# Mutating a minibinder against a DUF2321 domain-containing protein

The target is a DUF2321 domain-containing protein from Stella humosa.

Target sequence: MGAYCTAQVCLNGHCIASMAEDSPGLLSKYCGQCGAATILKCPSCQAGIRGYFYVPGVISISEYHPPSFCFSCGSAFPWTASRLRAAEDLVDEMDELSDDEKRTLKQSVAEMTRDTSATELASVRYKKLLGKAGKGIGTALNSVTVSVITEAAKRLLL

Starting binder sequence: NRVRRVFRRYREEFAEEMLRAGPEARGDVAFAFYRRAVRETRSEKRGREILKMMLAYYLREARRRA

In silico complex, binder last:
């Protein structure tokens, strides 16, 4: 009954248009917010990026949020990969943590990007290890982490 | 500002079409006006703002005529 429109999204994850077919005049080669290039298709498999889900007779006024992973091939989109790398780099700066603790913290962030049986434990480990970090780096890591993890994981971090 | 201009331009037509539409068609009417607002402002954010304003106007008109 419903169908996905195609979205155009920049490499940093800003949505340019959630209904590309309906509003071609909104499309742009570069993002007006950050200047990054834009894409309409998964770079790994070329499937269209899922946009607004249209159901006849129904309208949603909620803001569209680009997916973290391609629904066709499962690959992380460029903005997901970039955010995970940024989180890993922040963890590497946490001198308060051992190498094993850094590895666990990085793994916990990655595990929170998907809703699996591991997600709840990952959230517990994340909160424990985040509490050992310096205040500034810990705040920065949490900001990046929230930008890349699932809504279920965000609720676990509350 | 452009949000208010587009709202004022379309609010009466929107309210009339919403009142004329049966419950099953109202979503389609709202979606059509949303798309117009997005195209006129070249912004999905502004389109959502305008739609919210038009829905509020429609509800006030519906209550006034009840």

All structures and binding outcomes here are predictions, with no experimental measurements behind them.

## Variant 1: D28T+E44D

The starting design is the first baseline. Its Asp28, in helix 2, hydrogen-bonds to the backbone of target Gly57. Its Glu44, in helix 3, rests against target Ala17 and Ser18 and hydrogen-bonds to both the backbone and side chain of that serine.

D28T+E44D, when placed in the baseline, shifts predicted binding very unfavorably and is discarded. The model finds no reliable placement for this binder. Aspartate keeps the charge of glutamate but is one methylene shorter, so it may fall short of target Ser18, although the effects of the two mutations cannot be separated.

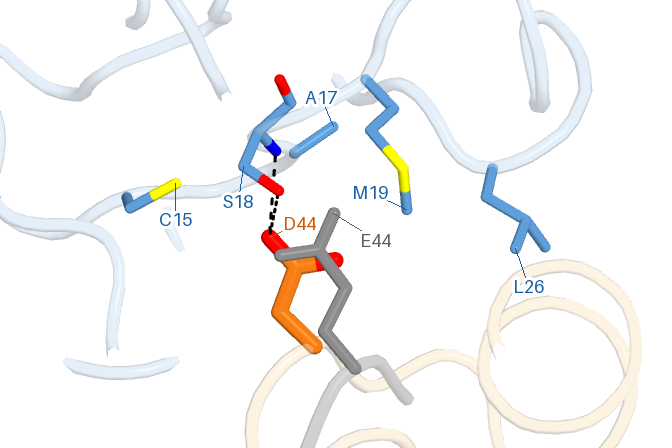
E44D, with the old side chain in gray, the new one in orange, and target Cys15, Ala17, Ser18, Met19 and Leu26 in blue. Only one of the repeated predictions is pictured each time, with dashes for its possible hydrogen bonds; only those that persist from model to model count as bonds in the text.

## Variant 2: V38L

Binder Val38, in helix 2, makes a hydrophobic contact with target Leu26. V38L lengthens this side chain.

The binding outlook for V38L is likely negative, so valine stays. The leucine only grazes target Met19, Ser23 and Leu26. Binder Phe31 also loses contact with target Tyr52, and binder Arg39 loses its salt bridge to target Asp22. The larger residue probably fits poorly and displaces its neighbors on the helix.

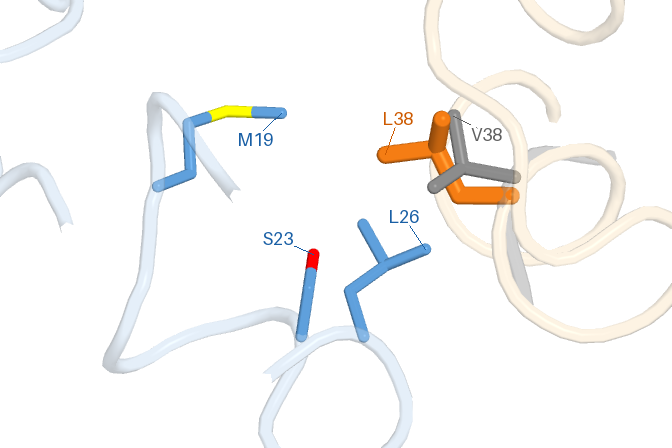
V38L beside target Met19, Ser23 and Leu26.

## Variant 3: R35K+E44K

Binder Arg35, in helix 2, lies against target Asp22 and forms a salt bridge with it, while binder Glu44 hydrogen-bonds to target Ser18. Both become lysine.

As a result of R35K+E44K, predicted affinity decreases sharply, and the baseline stands. No dependable complex emerges. Lysine cannot accept hydrogen bonds as glutamate does, and it lacks the forked guanidinium group with which arginine grips a carboxylate. Either change, or both, could be responsible.

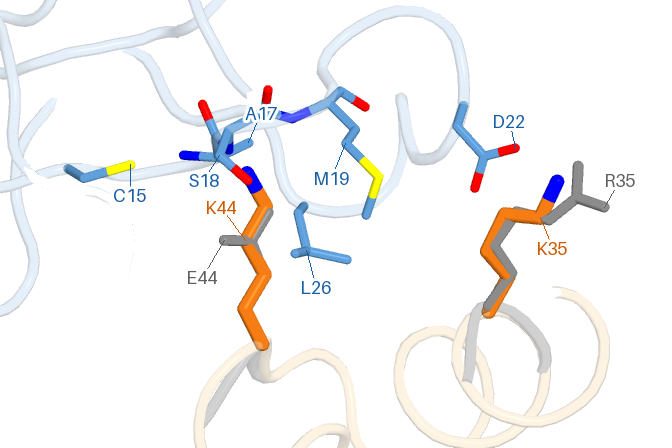
R35K+E44K laid onto the earlier design's pose, with target Cys15, Ala17, Ser18, Met19, Asp22 and Leu26.

## Variant 4: D28I

D28I replaces binder Asp28, the hydrogen-bonding partner of target Gly57, with a branched hydrophobic residue.

The mutation is predicted to make the binder bind about as well as before, and it is not kept. The hydrogen bond disappears, and the isoleucine just brushes target Tyr54. This suggests that the bond contributes little on balance.

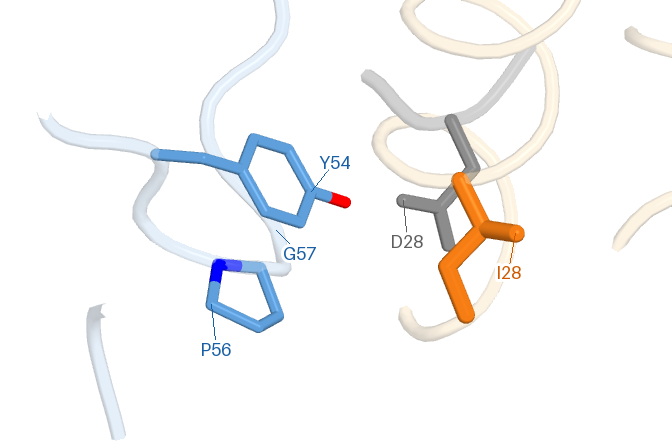
D28I near target Tyr54, Pro56 and Gly57.

## Variant 5: F31L+R48E

Binder Phe31, in helix 2, nestles among target Met19, Tyr52, Tyr54 and Ile59. Binder Arg48, in helix 3, lies along target Ile61 and Glu63.

For the binder carrying F31L+R48E, the computed association is strongly disfavored relative to the baseline, and both mutations are dropped. The bound arrangement is too uncertain to read contacts from. Leucine offers less surface than an aromatic ring, and the new glutamate may repel target Glu63, but neither effect is isolated.

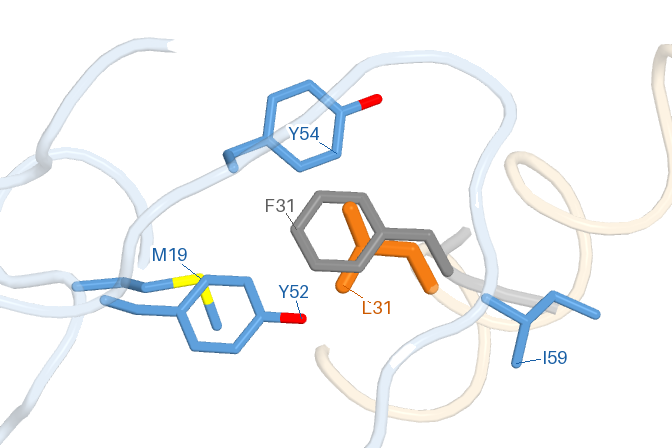
F31L among target Met19, Tyr52, Tyr54 and Ile59.

## Variant 6: D28A

D28A trims binder Asp28 to a methyl side chain, removing the carboxylate that bonds to the backbone of target Gly57.

With D28A in place, predicted binding is stronger than for the baseline, and this variant becomes the new baseline. The alanine makes only glancing contact with target Tyr54, so new contacts do not explain the gain. Alanine favors a helix more than aspartate or the beta-branched isoleucine and threonine do, which may be why it helps where isoleucine does not.

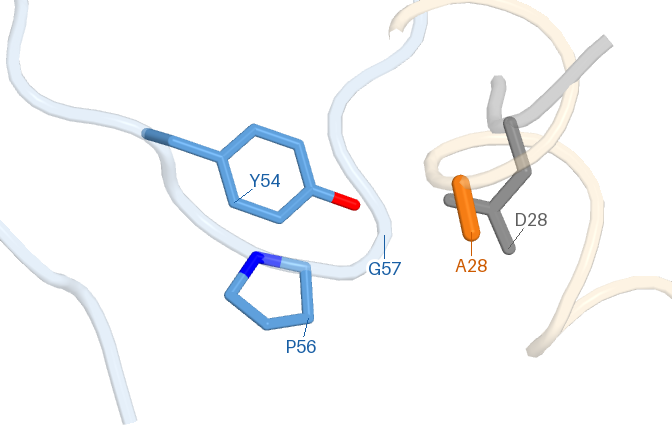
D28A near target Tyr54, Pro56 and Gly57.

## Variant 7: V38L+R42I

In the new baseline, binder Val38 sits against target Met19 and Leu26. Binder Arg42, in the loop after helix 2, lightly touches target Gly25 and Leu26.

Introducing V38L+R42I shifts modelled binding very unfavorably, and the pair is set aside. The binder cannot be placed with confidence. V38L is already unfavorable in the starting design, and replacing a flexible, charged loop residue with isoleucine may add a further penalty.

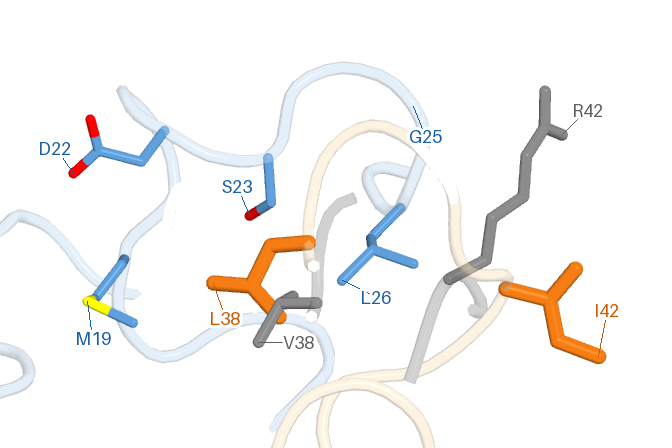
V38L+R42I with target Met19, Asp22, Ser23, Gly25 and Leu26.

## Variant 8: G27A

Binder Gly27, in helix 2, skims target Tyr54 and the target loop residues Gly57, Val58 and Ile59. G27A adds a methyl group.

The predicted binding outlook for G27A is negative, and the baseline keeps glycine. The alanine presses against target Gly57, Val58 and Ile59, but binder Ala30 loses its contact with target Ile59. In this setting the methyl group may act as a wedge, gaining contact at a neighbor's expense.

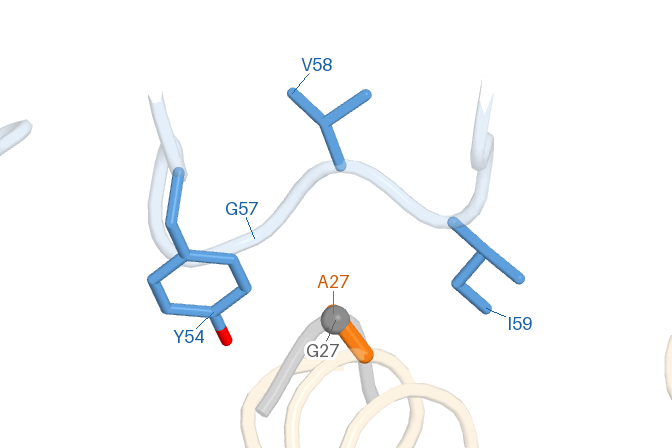
G27A facing target Tyr54, Gly57, Val58 and Ile59.

## Variant 9: Y10F

Binder Tyr10, in helix 1, has no persistent contact with the target. Y10F removes its hydroxyl group.

After Y10F, expected affinity holds roughly steady, and the mutation is not carried forward. The phenylalanine likewise stays clear of the target, so the hydroxyl appears to matter little to the interface.

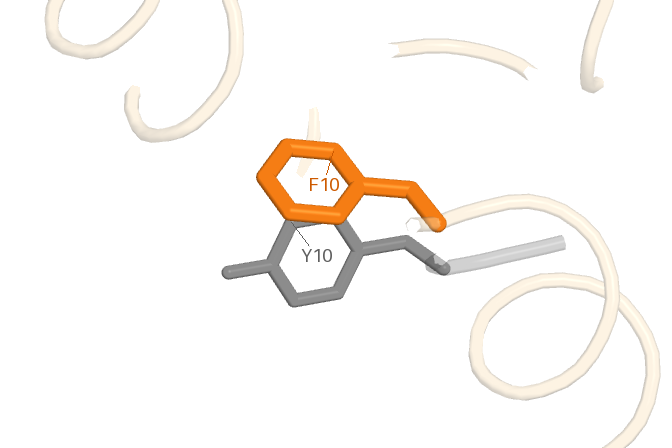
Y10F, with no target residue close enough to draw.

## Variant 10: G27A+F31R

Binder Gly27 lightly touches target Tyr54 and the adjoining loop, while binder Phe31 now contacts target Met19, Tyr52, Tyr54 and Ile61. This variant adds a methyl group to the first and exchanges the ring of the second for a long, positive side chain.

G27A+F31R is predicted to make the binder bind better, and both mutations enter the baseline. Binder Arg31 keeps contact with target Met19 and Tyr54 and adds a salt bridge to target Asp22. Binder Ala27 rests on target Gly57 and hydrogen-bonds through its backbone to target Tyr54. Elsewhere, binder Met18 reaches target Ile59 and binder Arg48 reaches target Ser62, while binder Arg35 leaves target Met19 and binder Arg39 gives up its bridge to target Asp22.

Since G27A alone is unfavorable, F31R accounts for the turnaround, though it may need the alanine beside it. Arginine probably suits this spot because its hydrocarbon stem covers nonpolar surface while its tip reaches the acid.

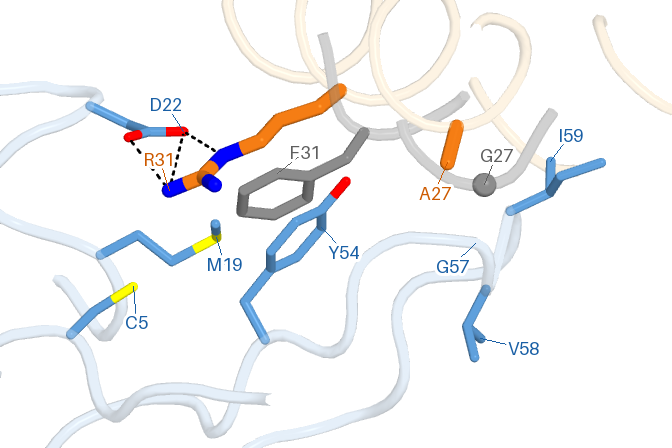
G27A+F31R with target Cys5, Met19, Asp22, Tyr54, Gly57, Val58 and Ile59.

## Variant 11: A32E

Binder Ala32 lies in helix 2 and has no lasting contact with the target. A32E places a negative charge there.

For the binder carrying A32E, the computed association is favored over the baseline, and the mutation is retained. The glutamate has no steady target partner either, so the contacts do not explain the result. It might stabilize the helix by pairing with binder Arg35, one turn away.

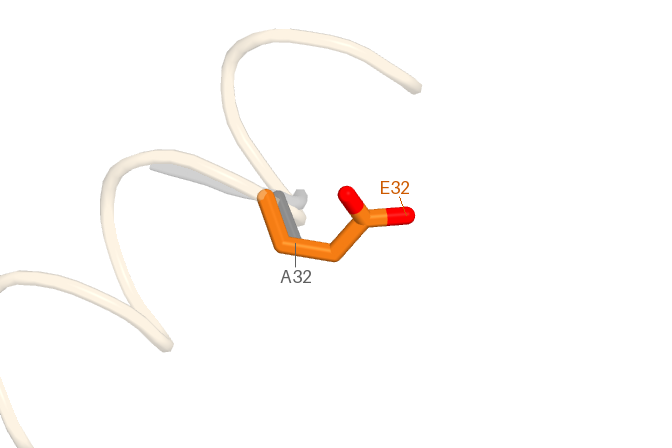
A32E, with no target residue within drawing range.

## Variant 12: R26I+R42K

Binder Arg26, in helix 2, grazes target Ile59, and the binder's loop residue Arg42 brushes target Gly25 and Leu26.

With R26I+R42K in place, predicted binding is much weaker than for the baseline, which is unchanged. The isoleucine settles against target Ile59, and the lysine just reaches target Leu26. The backbone hydrogen bond to target Tyr54 moves from binder Ala27, which now leans on that tyrosine, to binder Ala28. Binder Lys52 gains contact with target Ile61, but binder Tyr34 loses it, and binder Met18 leaves target Ile59. The binder seems to sit differently, though neither mutation can be singled out.

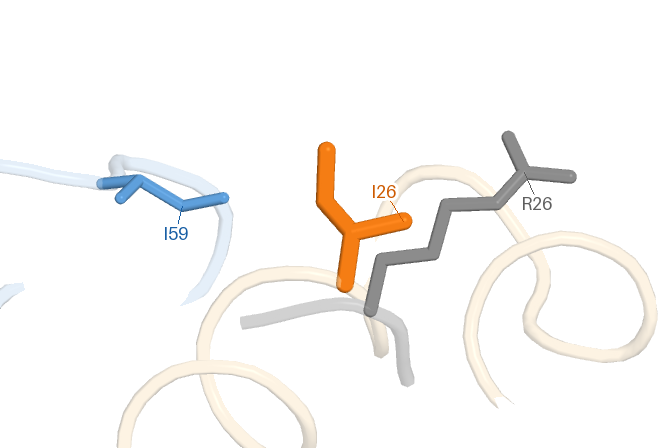
R26I beside target Ile59.

## Variant 13: E17R+R35L

Binder Glu17, in helix 1, has no regular target partner, whereas binder Arg35 forms a salt bridge with target Asp22.

E17R+R35L, when placed in the baseline, causes a large unfavorable shift in predicted binding and is rejected. The new arginine remains off the interface, and the leucine touches target Asp22 but cannot pair with its charge. Binder Ala27 loses its hydrogen bond to target Tyr54, and binder Met18 and Tyr34 leave target Ile59 and Ile61, respectively. Binder Ala27 gains contact with target Val58, as does binder Lys52 with target Ile61. The missing salt bridge is the likelier cause, although this pair alone cannot establish that.

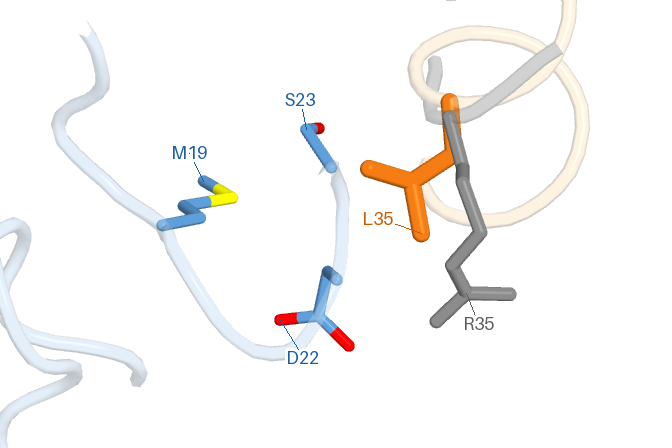
R35L with target Met19, Asp22 and Ser23.

## Variant 14: R26D

R26D reverses the charge of binder Arg26, which makes only slight contact with target Ile59.

The binding outlook for R26D is likely negative, so arginine remains. The aspartate lies more closely against target Ile59, where a carboxylate may be costly to strip of water. Yet isoleucine also tightens this contact in an unfavorable variant, so the loss of arginine itself may matter. The contacts leave this unresolved.

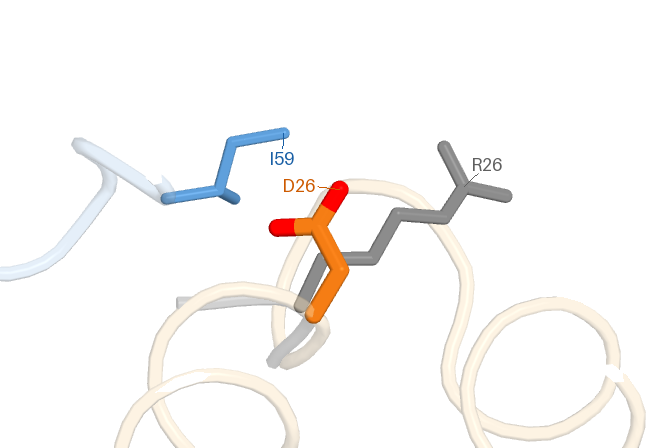
R26D beside target Ile59.

## Variant 15: R35L

R35L on its own replaces binder Arg35, a salt-bridge partner of target Asp22, with a nonpolar residue.

As a result of R35L, computed affinity decreases greatly, and the baseline stands. The leucine again touches target Asp22 without a salt bridge. Binder Arg31 leaves target Met19, binder Met18 leaves target Ile59, and binder Ala27 loses its hydrogen bond. The contacts with target Val58 and Ile61 gained in variant 13 reappear. R35L is thus sufficient for a large loss, probably because the salt bridge helps position all of helix 2.

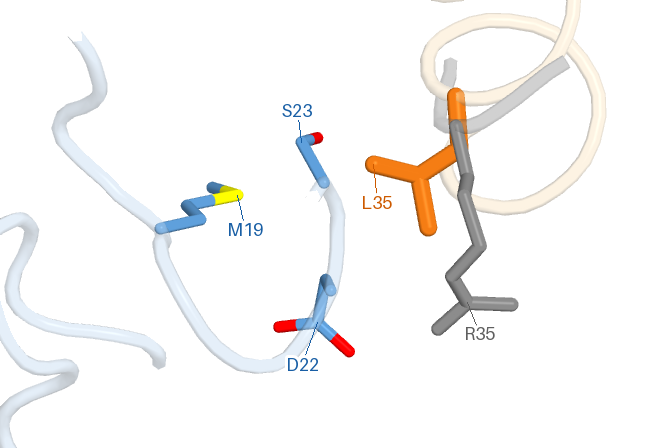
R35L facing target Met19, Asp22 and Ser23.

## Variant 16: N1S+R35L

Binder Asn1, in the N-terminal loop, has no stable target contact. Here it changes together with binder Arg35, the partner of target Asp22.

N1S+R35L is predicted to make the binder bind far worse, and it is not adopted. The serine does not engage the target, and the contact changes match those of R35L alone. The lost salt bridge probably dominates again, with no sign of rescue by N1S.

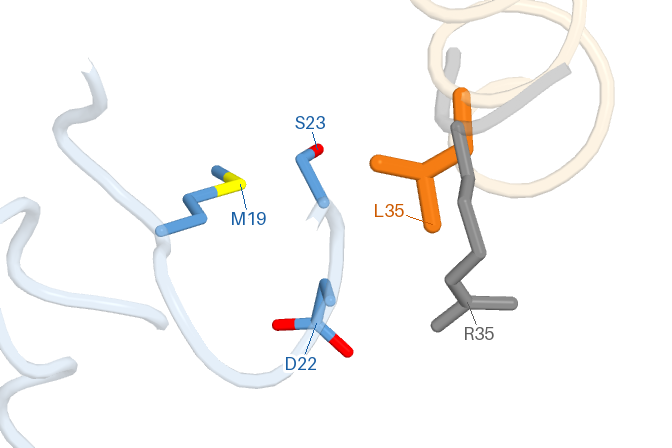
R35L near target Met19, Asp22 and Ser23.

## The design carrying G27A+D28A+F31R+A32E

Variant 11 is the best design overall. It is predicted to bind far better than the starting design, and its interface is modelled with confidence.

Final binder sequence: NRVRRVFRRYREEFAEEMLRAGPEARAAVAREFYRRAVRETRSEKRGREILKMMLAYYLREARRRA

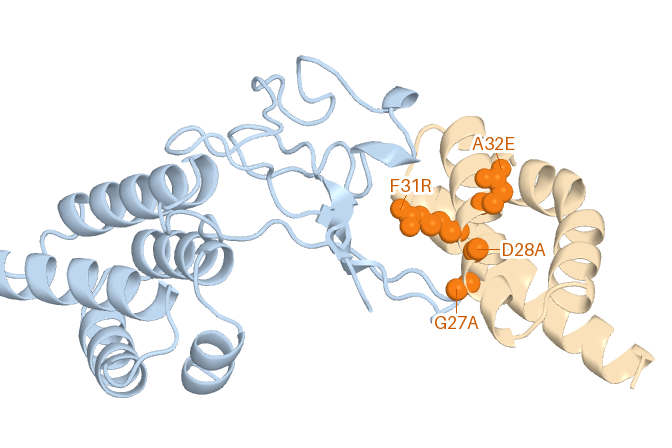
The whole final complex, with the target in pale blue, the binder in pale orange, and the side chains that differ from the start as orange spheres.

## What this target wants from a binder

The predictions favor arginines at binder positions 31 and 35, both paired with target Asp22. The evidence is clearest for Arg35. Binder Arg31, which also covers target Met19 and Tyr54, is supported only in company with binder Ala27. Alanine at binder position 28 and glutamate at 32 are favored too, possibly because they stabilize helix 2.

Around this charged center, the modelled interface is largely nonpolar. Binder Met18, Ala30 and Leu55 meet target Ile59, binder Tyr34 and Leu51 meet target Ile61, and the compact binder Val38 meets target Leu26. In helix 3, binder Glu44 hydrogen-bonds to target Ser18, and binder Arg48 spans target Ile61, Ser62 and Glu63. A long acidic and a long basic side chain, respectively, seem worth keeping there, though both are tested only in double mutants.

The predictions argue against leucine at binder positions 35 and 38, aspartate at 26, and alanine at 27 while phenylalanine occupies 31. Both variants that replace binder Arg42 also fare badly, with the cause unresolved. Closer contact at one position is not favored when it unseats neighboring contacts.